# Fitting a minibinder to a deazaflavin-dependent nitroreductase

A tryptophan on a helix near the start of the target chain marks this site, alongside a second tryptophan, several phenylalanines and a methionine-bearing loop. The target is a deazaflavin-dependent nitroreductase from the Terrabacteria group, and the binder is a helical miniprotein of 82 residues.

Target sequence: MPGPRDRPIEARQIPSWVPFFNLVAKPLLKLGVPMGPDVLITVRGRKTGLPRTTPVTICEYGGRRGFISPFGETNWARNLRAAGIATISFGRRRESVRVVELGHAEAVAFIRDVIAPIARTSRFGNWFVRNVDRIDIDDPEEAEFGRPVFEILK

Starting binder: SNLESYEYFAKLVPKVIIFDYKADKKMKKAKGKGKKKVKKSIKDKARKYIKKLEELKKDPELSPEMKSLIDLLIDFLKLLLQ

Co-folded model of the target and the binder:
């Protein structure tokens, strides 16, 4: 018999403000306006072959780099999984990268060893990760659930 | 009208985003005697932007999605006041 209230299913959904934020952030990042660790990622659409560009946070710590899709199976995450490659850009800087999607154990470790240290280095980073991304960096097992994680290969 | 409200949103929101990230950078760089002045100037500007965003949020022409972004920006600005 379930308890008085079942734990809510933690659905990873794209918040309704994200498209408006991306509408504003994309031209700013194209111009090279610093927005913390945010960059543009360009990945070919898996069905169309056309390039698609989205603001994302690049996570870099201890010589490791990667991405997490905090809101779940986003279009950019699905396209990146299919393509295995992407271009990251900020202003005039461009870098072609190859990625691997991490399995559960490795993704949990990436959250613990890369994402959490980044978030803990700044008050804004900590606030953003916890309140905007809603990632509990103190519980990497829960944080990984439903959030694709990609590591950039050397 | 819708057009006027959306035009104000489109002008104000990028200014707030730019200010938030620039202000964080300036606070980290400020040292010595100038640190108090930089913090006060940043906090004064943050309070002005919060007021403008709170007034904009009351506009019935804005969608709930636009108001949610306004809420995010207000929260970001409030972090500067801590």
């Amino acid at each position: 018999m379930p308890g008085p209230r079942d734990r809510p299913i933690e659905a990873r959904q794209i918040p309704s403000w994200v498209p408006f934020f991306n509408l504003v952030a994309k031209p700013l990042l194209k111009l090279g306006v610093p927005m913390g660790p945010d960059v543009l990622i360009t990945v070919r659409g898996r069905k169309t072959g056309l390039p698609r560009t989205t603001p994302v946070t690049i996570c870099e710590y201890g010589g490791r780099r990667g991405f997490i899709s905090p809101f779940g199976e986003t279009n950019w995450a699905r396209n990146l999984r299919a393509a295995g490659i992407a271009t990251i850009s900020f202003g005039r800087r461009r870098e072609s990268v190859r990625v691997v999607e991490l399995g559960h154990a490795e993704a949990v470790a990436f959250i613990r060893d890369v994402i959490a240290p980044i978030a803990r280095t700044s008050r804004f980073g900590n606030w953003f990760v916890r309140n905007v991304d809603r990632i509990d960096i103190d519980d990497p097992e829960e944080a990984e659930f439903g959030r694709p994680v990609f590591e950039i290969l050397k | 009208s819708n057009l006027e409200s959306y035009e104000y949103f489109a002008k104000l929101v990028p200014k707030v985003i730019i200010f938030d990230y620039k202000a964080d950078k300036k606070m980290k760089k400020a040292k010595g005697k100038g640190k108090k002045k930089v913090k006060k100037s940043i906090k004064d500007k943050a309070r002005k932007y919060i007021k403008k965003l709170e007034e904009l949020k009351k506009d019935p022409e804005l969608s709930p999605e636009m108001k949610s972004l306004i809420d995010l920006l207000i929260d970001f600005l409030k972090l500067l006041l801590q």

All structures and binding effects described here are computed, not measured. Every substitution is made in the binder, whose first and third helices face the site. Each mutant is built from, and compared with, the incumbent, the best design so far.

## Met79 and Tyr80

Problem: What happens with methionine in place of Leu79 and tyrosine in place of Leu80?

Solution: Predicted affinity decreases. Both leucines, on the third helix, lie against the target's Phe124, and Leu79 also meets its Trp127 and makes a backbone hydrogen bond to its Arg123. The mutant has no reliable pose to show what replaces these contacts.

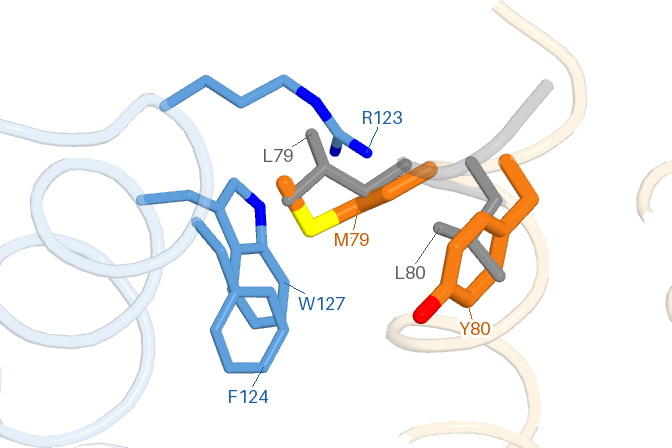
Met79 and Tyr80 by the target's Arg123, Phe124 and Trp127, with old side chains gray, new ones orange and target residues blue. The close-ups each come from a single predicted structure, whose polar contacts are dashed; only those that persist from model to model count as bonds in the text.

## Val69, Ala79 and Lys80

Problem: What about valine in place of Leu69, alanine in place of Leu79 and lysine in place of Leu80?

Solution: Predicted binding is much weaker. Leu69, on the third helix, nestles among the target's Trp17, Phe20 and Phe21. Shortening two leucines and putting a charge on another plausibly strips away hydrophobic contact, though no dependable pose emerges.

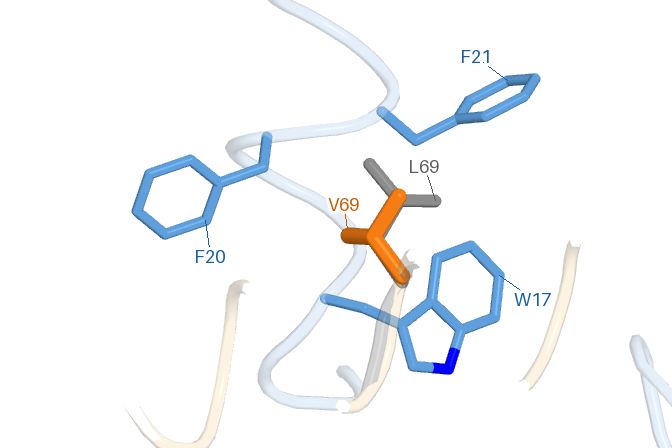
Val69, overlaid on the earlier pose, with the target's Trp17, Phe20 and Phe21.

## Phe6 and Phe79

Problem: How does the binder fare with phenylalanine in place of both Tyr6 and Leu79?

Solution: The modelled interface improves greatly, making this the incumbent. Phe79 trades leucine's hydrogen bond and Phe124 contact for packing against the target's Arg123, and keeps Trp127, a natural partner for an aromatic ring. The binder's Ser68 gains a hydrogen bond to the target's Ser16, while Leu80 leaves Phe124. Position 6, on the first helix, has no consistent contact either way, so Phe79 is the likelier, though unproven, cause.

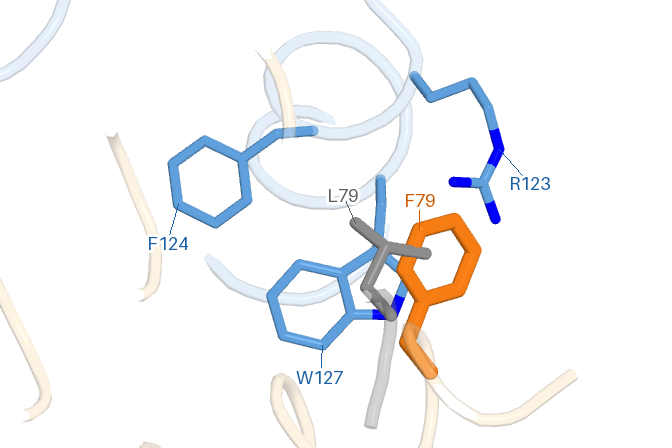
Phe79 with the target's Arg123, Phe124 and Trp127.

## Ile21, Phe65 and Tyr75

Problem: What follows from isoleucine in place of Tyr21, phenylalanine in place of Glu65 and tyrosine in place of Asp75?

Solution: The mutant is far inferior by the score. In the incumbent, Tyr21 on the first helix spans the target's Met35, Gly36 and Phe124. On the third, Glu65 meets the target's Ser16 and Phe20, and Asp75 its Trp127. With no trustworthy pose, the loss cannot be traced.

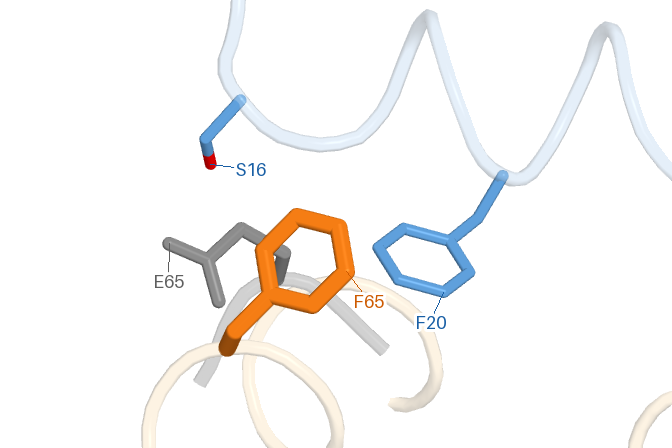
Phe65, overlaid on the earlier pose, with the target's Ser16 and Phe20.

## Met17 and Asp76

Problem: What is the effect of methionine in place of Ile17 and aspartate in place of Phe76?

Solution: Predicted affinity decreases sharply. Ile17, on the first helix, rests on the target's Phe21 and Val24, and Phe76, on the third, on its Phe124 and Trp127. A carboxylate between those last two rings would be costly to bury, but the mutant's pose is too uncertain to confirm this.

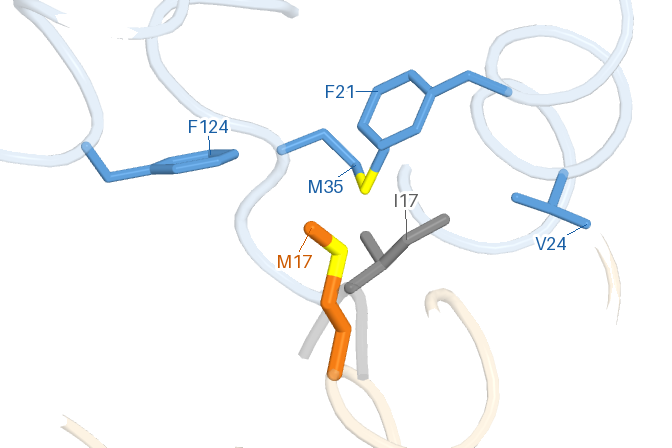
Met17 with the target's Phe21, Val24, Met35 and Phe124.

## Met13 and Leu79

Problem: What comes of methionine in place of Val13 and leucine in place of Phe79?

Solution: The modelled interface deteriorates badly. Met13 keeps valine's contact with the target's Val24 and adds Phe21, but the first helix's packing shifts, and the binder's Ile17 exchanges both of those partners for Met35. Leu79 holds Trp127 and loses Arg123. This fits a preference for phenylalanine at 79, though Met13 may share the blame.

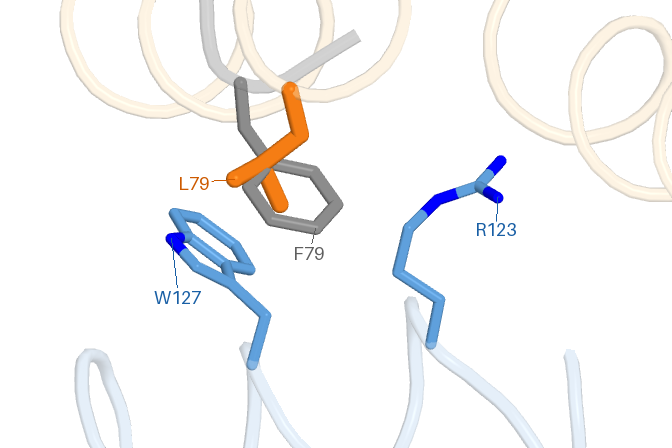
Leu79 with the target's Arg123 and Trp127.

## Pro65 and Val72

Problem: What results from proline in place of Glu65 and valine in place of Leu72?

Solution: Predicted binding is stronger, and both substitutions are kept. Pro65 preserves the contacts with the target's Ser16 and Phe20. It sits at the start of the third helix, where proline is well tolerated, and removes a charge beside an aromatic ring. Val72 keeps the target's Trp17 but loses Val132, and the binder's Ser68 loses its hydrogen bond, so the contacts alone do not explain the gain.

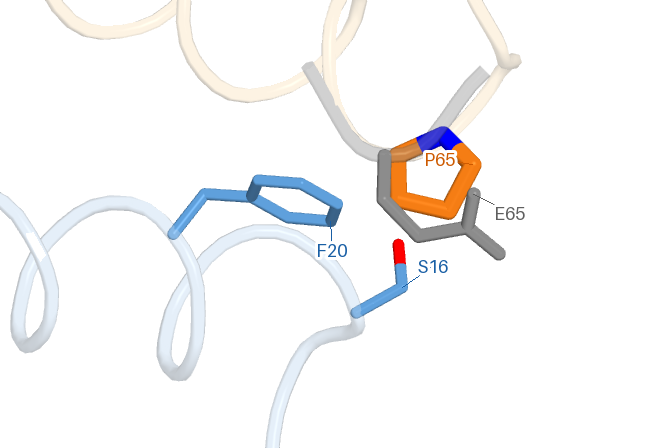
Pro65 with the target's Ser16 and Phe20.

## Leu21 and Ala68

Problem: What happens with leucine in place of Tyr21 and alanine in place of Ser68?

Solution: The pair is expected to hurt considerably. Ala68 meets the target's Trp17 just as serine does. Leu21 retains Met35 but loses Gly36 and Phe124, suggesting that it takes tyrosine's long, flat side chain to bridge the target's loop and helix.

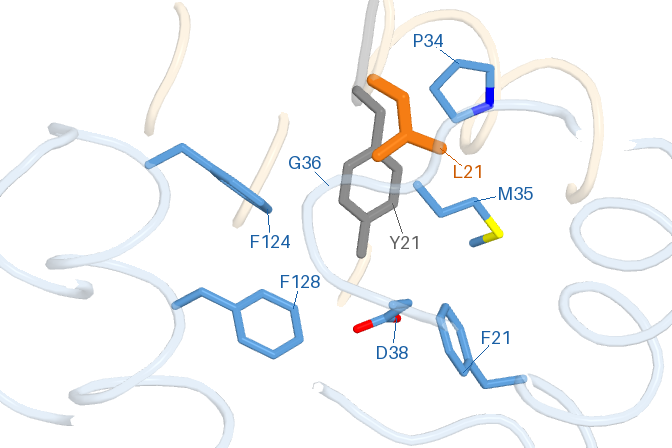
Leu21 with the target's Met35, Gly36, Phe124 and nearby residues.

## Ala65 and Leu76

Problem: How do alanine in place of Pro65 and leucine in place of Phe76 perform?

Solution: Predicted affinity decreases. Ala65 keeps proline's partners, and Leu76 adds the target's Phe128 to Phe124 and Trp127, although the binder's Tyr21 slips off Phe124. That slip or the loss of proline's rigidity could be responsible.

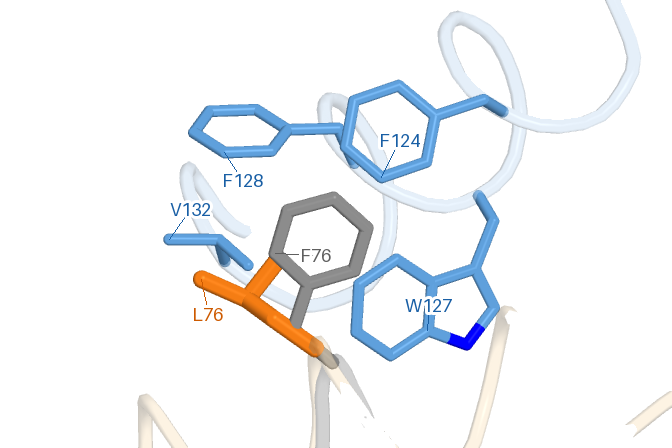
Leu76 with the target's Phe124, Trp127, Phe128 and Val132.

## Phe69 and Arg75

Problem: What about phenylalanine in place of Leu69 and arginine in place of Asp75?

Solution: Predicted binding is far weaker. Phe69 keeps the target's Trp17, Phe20 and Phe21, and Arg75 keeps Trp127. Elsewhere, the binder's Tyr21 and Asp24 lose Phe124, and Ser68 loses Trp17. Together the bulkier side chains may disturb how the helices sit, and Arg75 brings positive charge toward a target helix that already carries arginine.

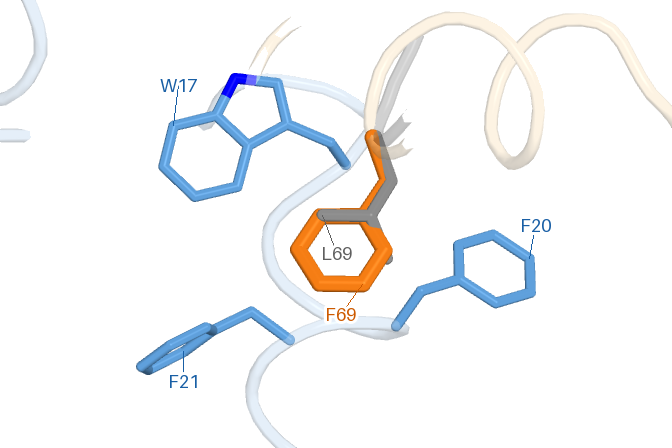
Phe69 with the target's Trp17, Phe20 and Phe21.

## Ala68, Gly75 and Met76

Problem: What follows from alanine in place of Ser68, glycine in place of Asp75 and methionine in place of Phe76?

Solution: This mutant is inferior by the score. Ala68 stays on the target's Trp17, and Met76 reaches Phe128 as well as Phe124 and Trp127. Gly75, however, only grazes Trp127. Glycine also tends to loosen helices, making it a reasonable suspect.

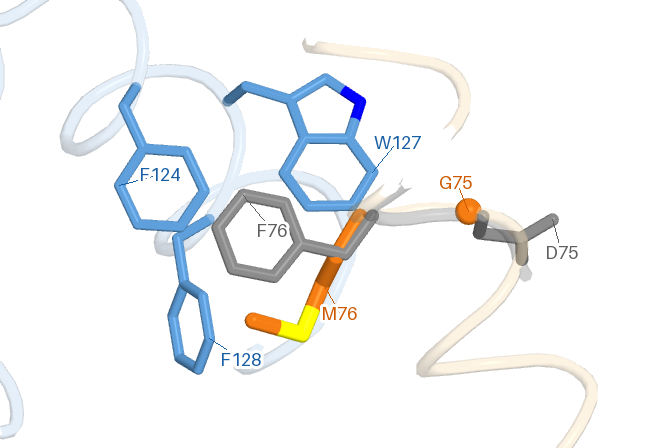
Met76 and Gly75 with the target's Phe124, Trp127 and Phe128.

## Glu69 and Met79

Problem: What is the effect of glutamate in place of Leu69 and methionine in place of Phe79?

Solution: The modelled interface deteriorates severely, and the binder docks differently. Glu69 abandons the aromatic cluster for a salt bridge with the target's Arg134. Met79 keeps only Arg123, whereas phenylalanine also touches Phe124 and Trp127 in the incumbent. The ion pair apparently cannot repay the lost hydrophobic packing.

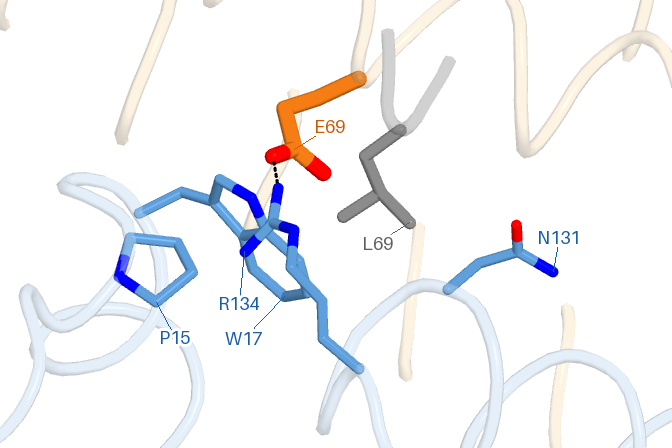
Glu69 with the target's Pro15, Trp17, Asn131 and Arg134, the old binder overlaid on the new pose.

## Met21 and Tyr82

Problem: What comes of methionine in place of Tyr21 and tyrosine in place of Gln82?

Solution: Predicted affinity decreases steeply. The binder's last residue only brushes the target's Arg123 in either form. Met21, like leucine earlier, holds Met35 and gives up Gly36 and Phe124, again pointing to the value of tyrosine's ring. New contacts from the binder's Phe76 to Phe128 and Val132 do not compensate.

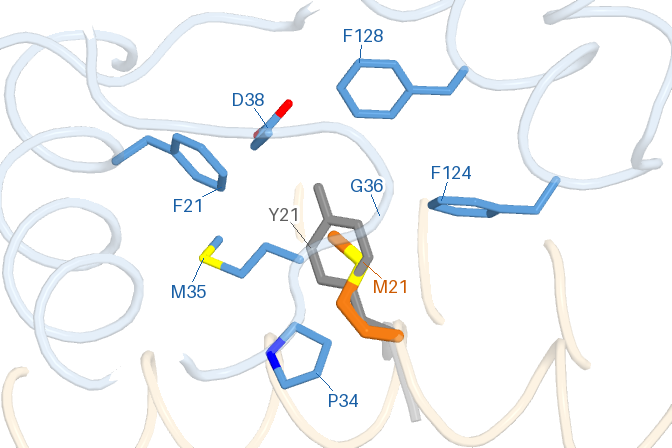
Met21 with the target's Met35, Gly36, Phe124 and nearby residues.

## Val20, Phe69 and Met76

Problem: What results from valine in place of Asp20, phenylalanine in place of Leu69 and methionine in place of Phe76?

Solution: The combination is expected to help, and becomes the incumbent. Asp20, on the first helix, has no lasting contact, whereas Val20 offers a nonpolar surface to the target's Phe124. Phe69 keeps leucine's partners, Met76 adds Phe128, and the binder's Ile17 moves from the target's Phe21 to Leu28. Phe69 and Met76 each appear in earlier losing mutants, which hints at Val20 without isolating it.

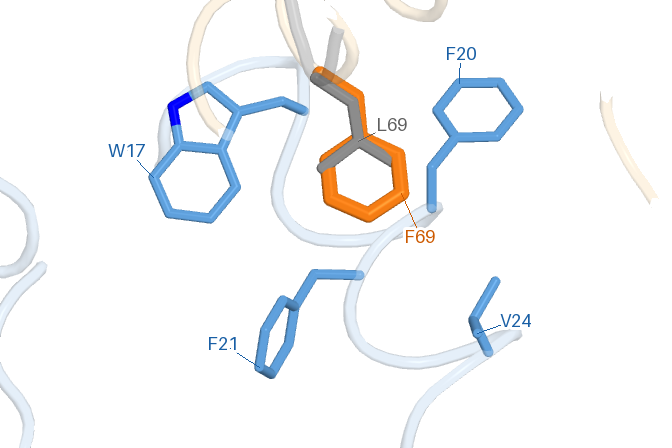
Phe69 with the target's Trp17, Phe20, Phe21 and Val24.

## Ala14 and Leu69

Problem: How does the binder fare with alanine in place of Pro14 and leucine in place of Phe69?

Solution: The mutant is superior by the score and takes over as incumbent. Pro14 presses on the target's Val24, while Ala14 only skims Val24 and Leu28. Leu69 keeps the same aromatic partners. The binder's Phe6 now reaches the target's Phe20 and Leu23, and Ile17 regains Phe21 while losing Val24. Removing a mid-helix proline may let the first helix settle better, though the slimmer Leu69 could also contribute.

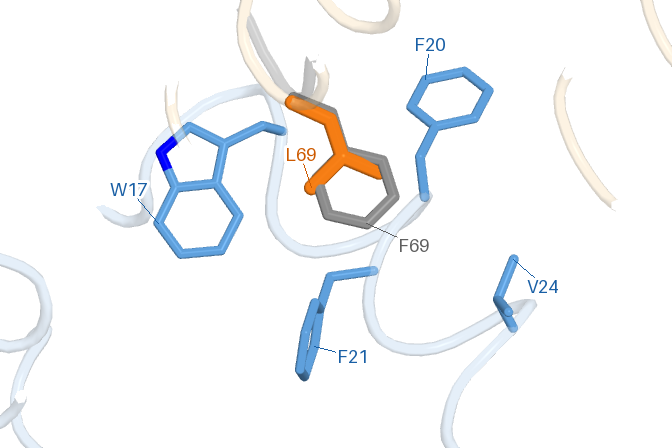
Leu69 with the target's Trp17, Phe20, Phe21 and Val24.

## Tyr76 and Lys79

Problem: What happens with tyrosine in place of Met76 and lysine in place of Phe79?

Solution: Predicted binding is weaker. Tyr76 hydrogen-bonds to the backbone of the target's Phe124 and packs against it and Trp127, but loses Phe128. Lys79 keeps Trp127, loses Phe124 and swaps packing on Arg123 for a backbone hydrogen bond. The binder's Asp24 also gains hydrogen bonds to the target's Ser122 and Arg123. These polar gains seem not to repay the lost nonpolar contact.

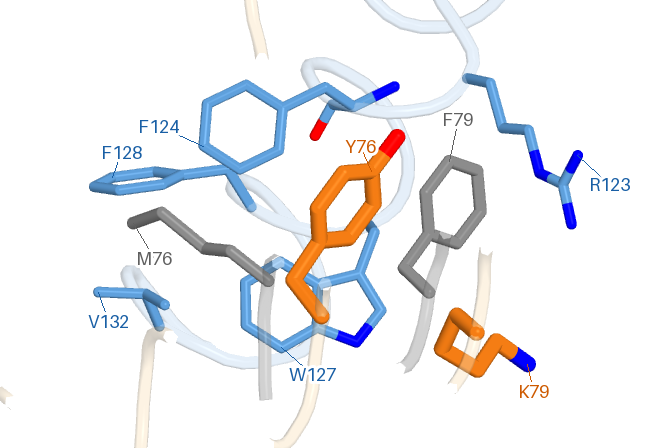
Tyr76 and Lys79 with the target's Arg123, Phe124, Trp127, Phe128 and Val132.

## Trp9 and Tyr72

Problem: What about tryptophan in place of Phe9 and tyrosine in place of Val72?

Solution: The modelled interface deteriorates. Trp9, on the first helix, keeps the target's Phe20, and Tyr72 adds Phe21 to valine's current partners, Trp17 and Val132. The binder's Val13 gains Phe20, but Pro65 loses it and Met76 loses Phe128. The larger rings may crowd their neighbors.

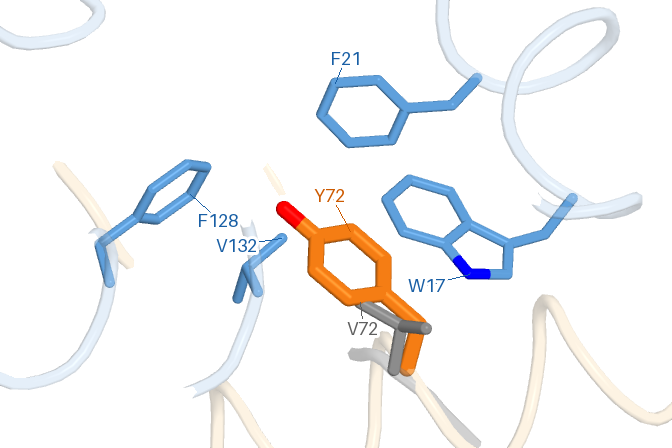
Tyr72 with the target's Trp17, Phe21, Phe128 and Val132.

## Glu9 and His79

Problem: What follows from glutamate in place of Phe9 and histidine in place of Phe79?

Solution: The substitutions are expected to hurt. Glu9 forfeits contact with the target's Phe20. His79 still meets Arg123, Phe124 and Trp127, but with a smaller, more polar ring. Either loss of hydrophobic surface could explain the result.

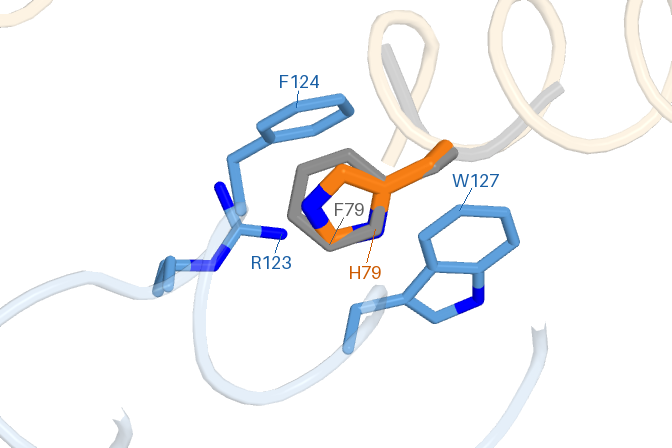
His79 with the target's Arg123, Phe124 and Trp127.

## What this target wants from a binder

The best design is the incumbent that introduces Ala14 and restores Leu69. It also carries Phe6, Val20, Pro65, Val72, Met76 and Phe79. Its modelled interface is confident, and its predicted binding is much stronger than the starting design's.

Final binder: SNLESFEYFAKLVAKVIIFVYKADKKMKKAKGKGKKKVKKSIKDKARKYIKKLEELKKDPELSPPMKSLIDVLIDMLKFLLQ

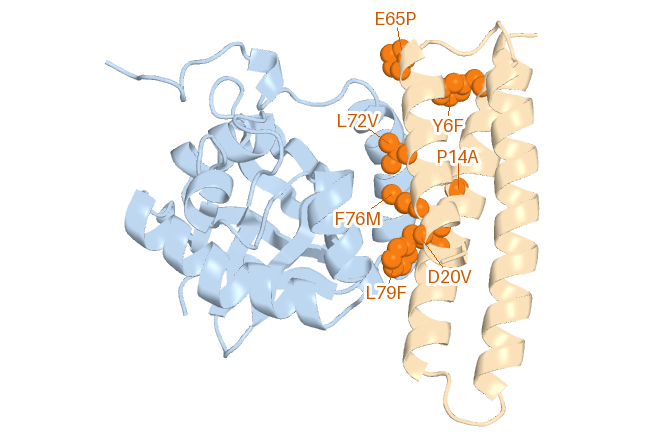
The final complex, with the target pale blue, the binder pale orange and side chains that differ from the start as orange spheres.

The predictions favor a largely hydrophobic face on two helices, although substitutions tested in groups leave individual credit uncertain. On the binder's first helix, they favor tyrosine at 21 to bridge the target's Met35, Gly36 and Phe124, with valine at 20 also against Phe124. Phenylalanines at 6 and 9 cover the target's Phe20. Branched side chains at 13, 17 and 18 cover its Phe21, Val24 and Leu28, with helix-friendly alanine at 14.

On the third helix, they favor proline at 65, leucine at 69 in the target's aromatic cluster, and compact valine at 72 against Trp17. Position 76 suits a hydrophobic side chain such as methionine, beside Asp75 and the target's Trp127. Phenylalanine at 79 covers Arg123, Phe124 and Trp127.

The predictions argue against charges at 9, 69, 76 and 79, aliphatic replacements for Tyr21, glycine or arginine at 75, and larger rings at 9 and 72 together. Extra hydrogen bonds or a salt bridge are not expected to make up for lost packing on this aromatic surface.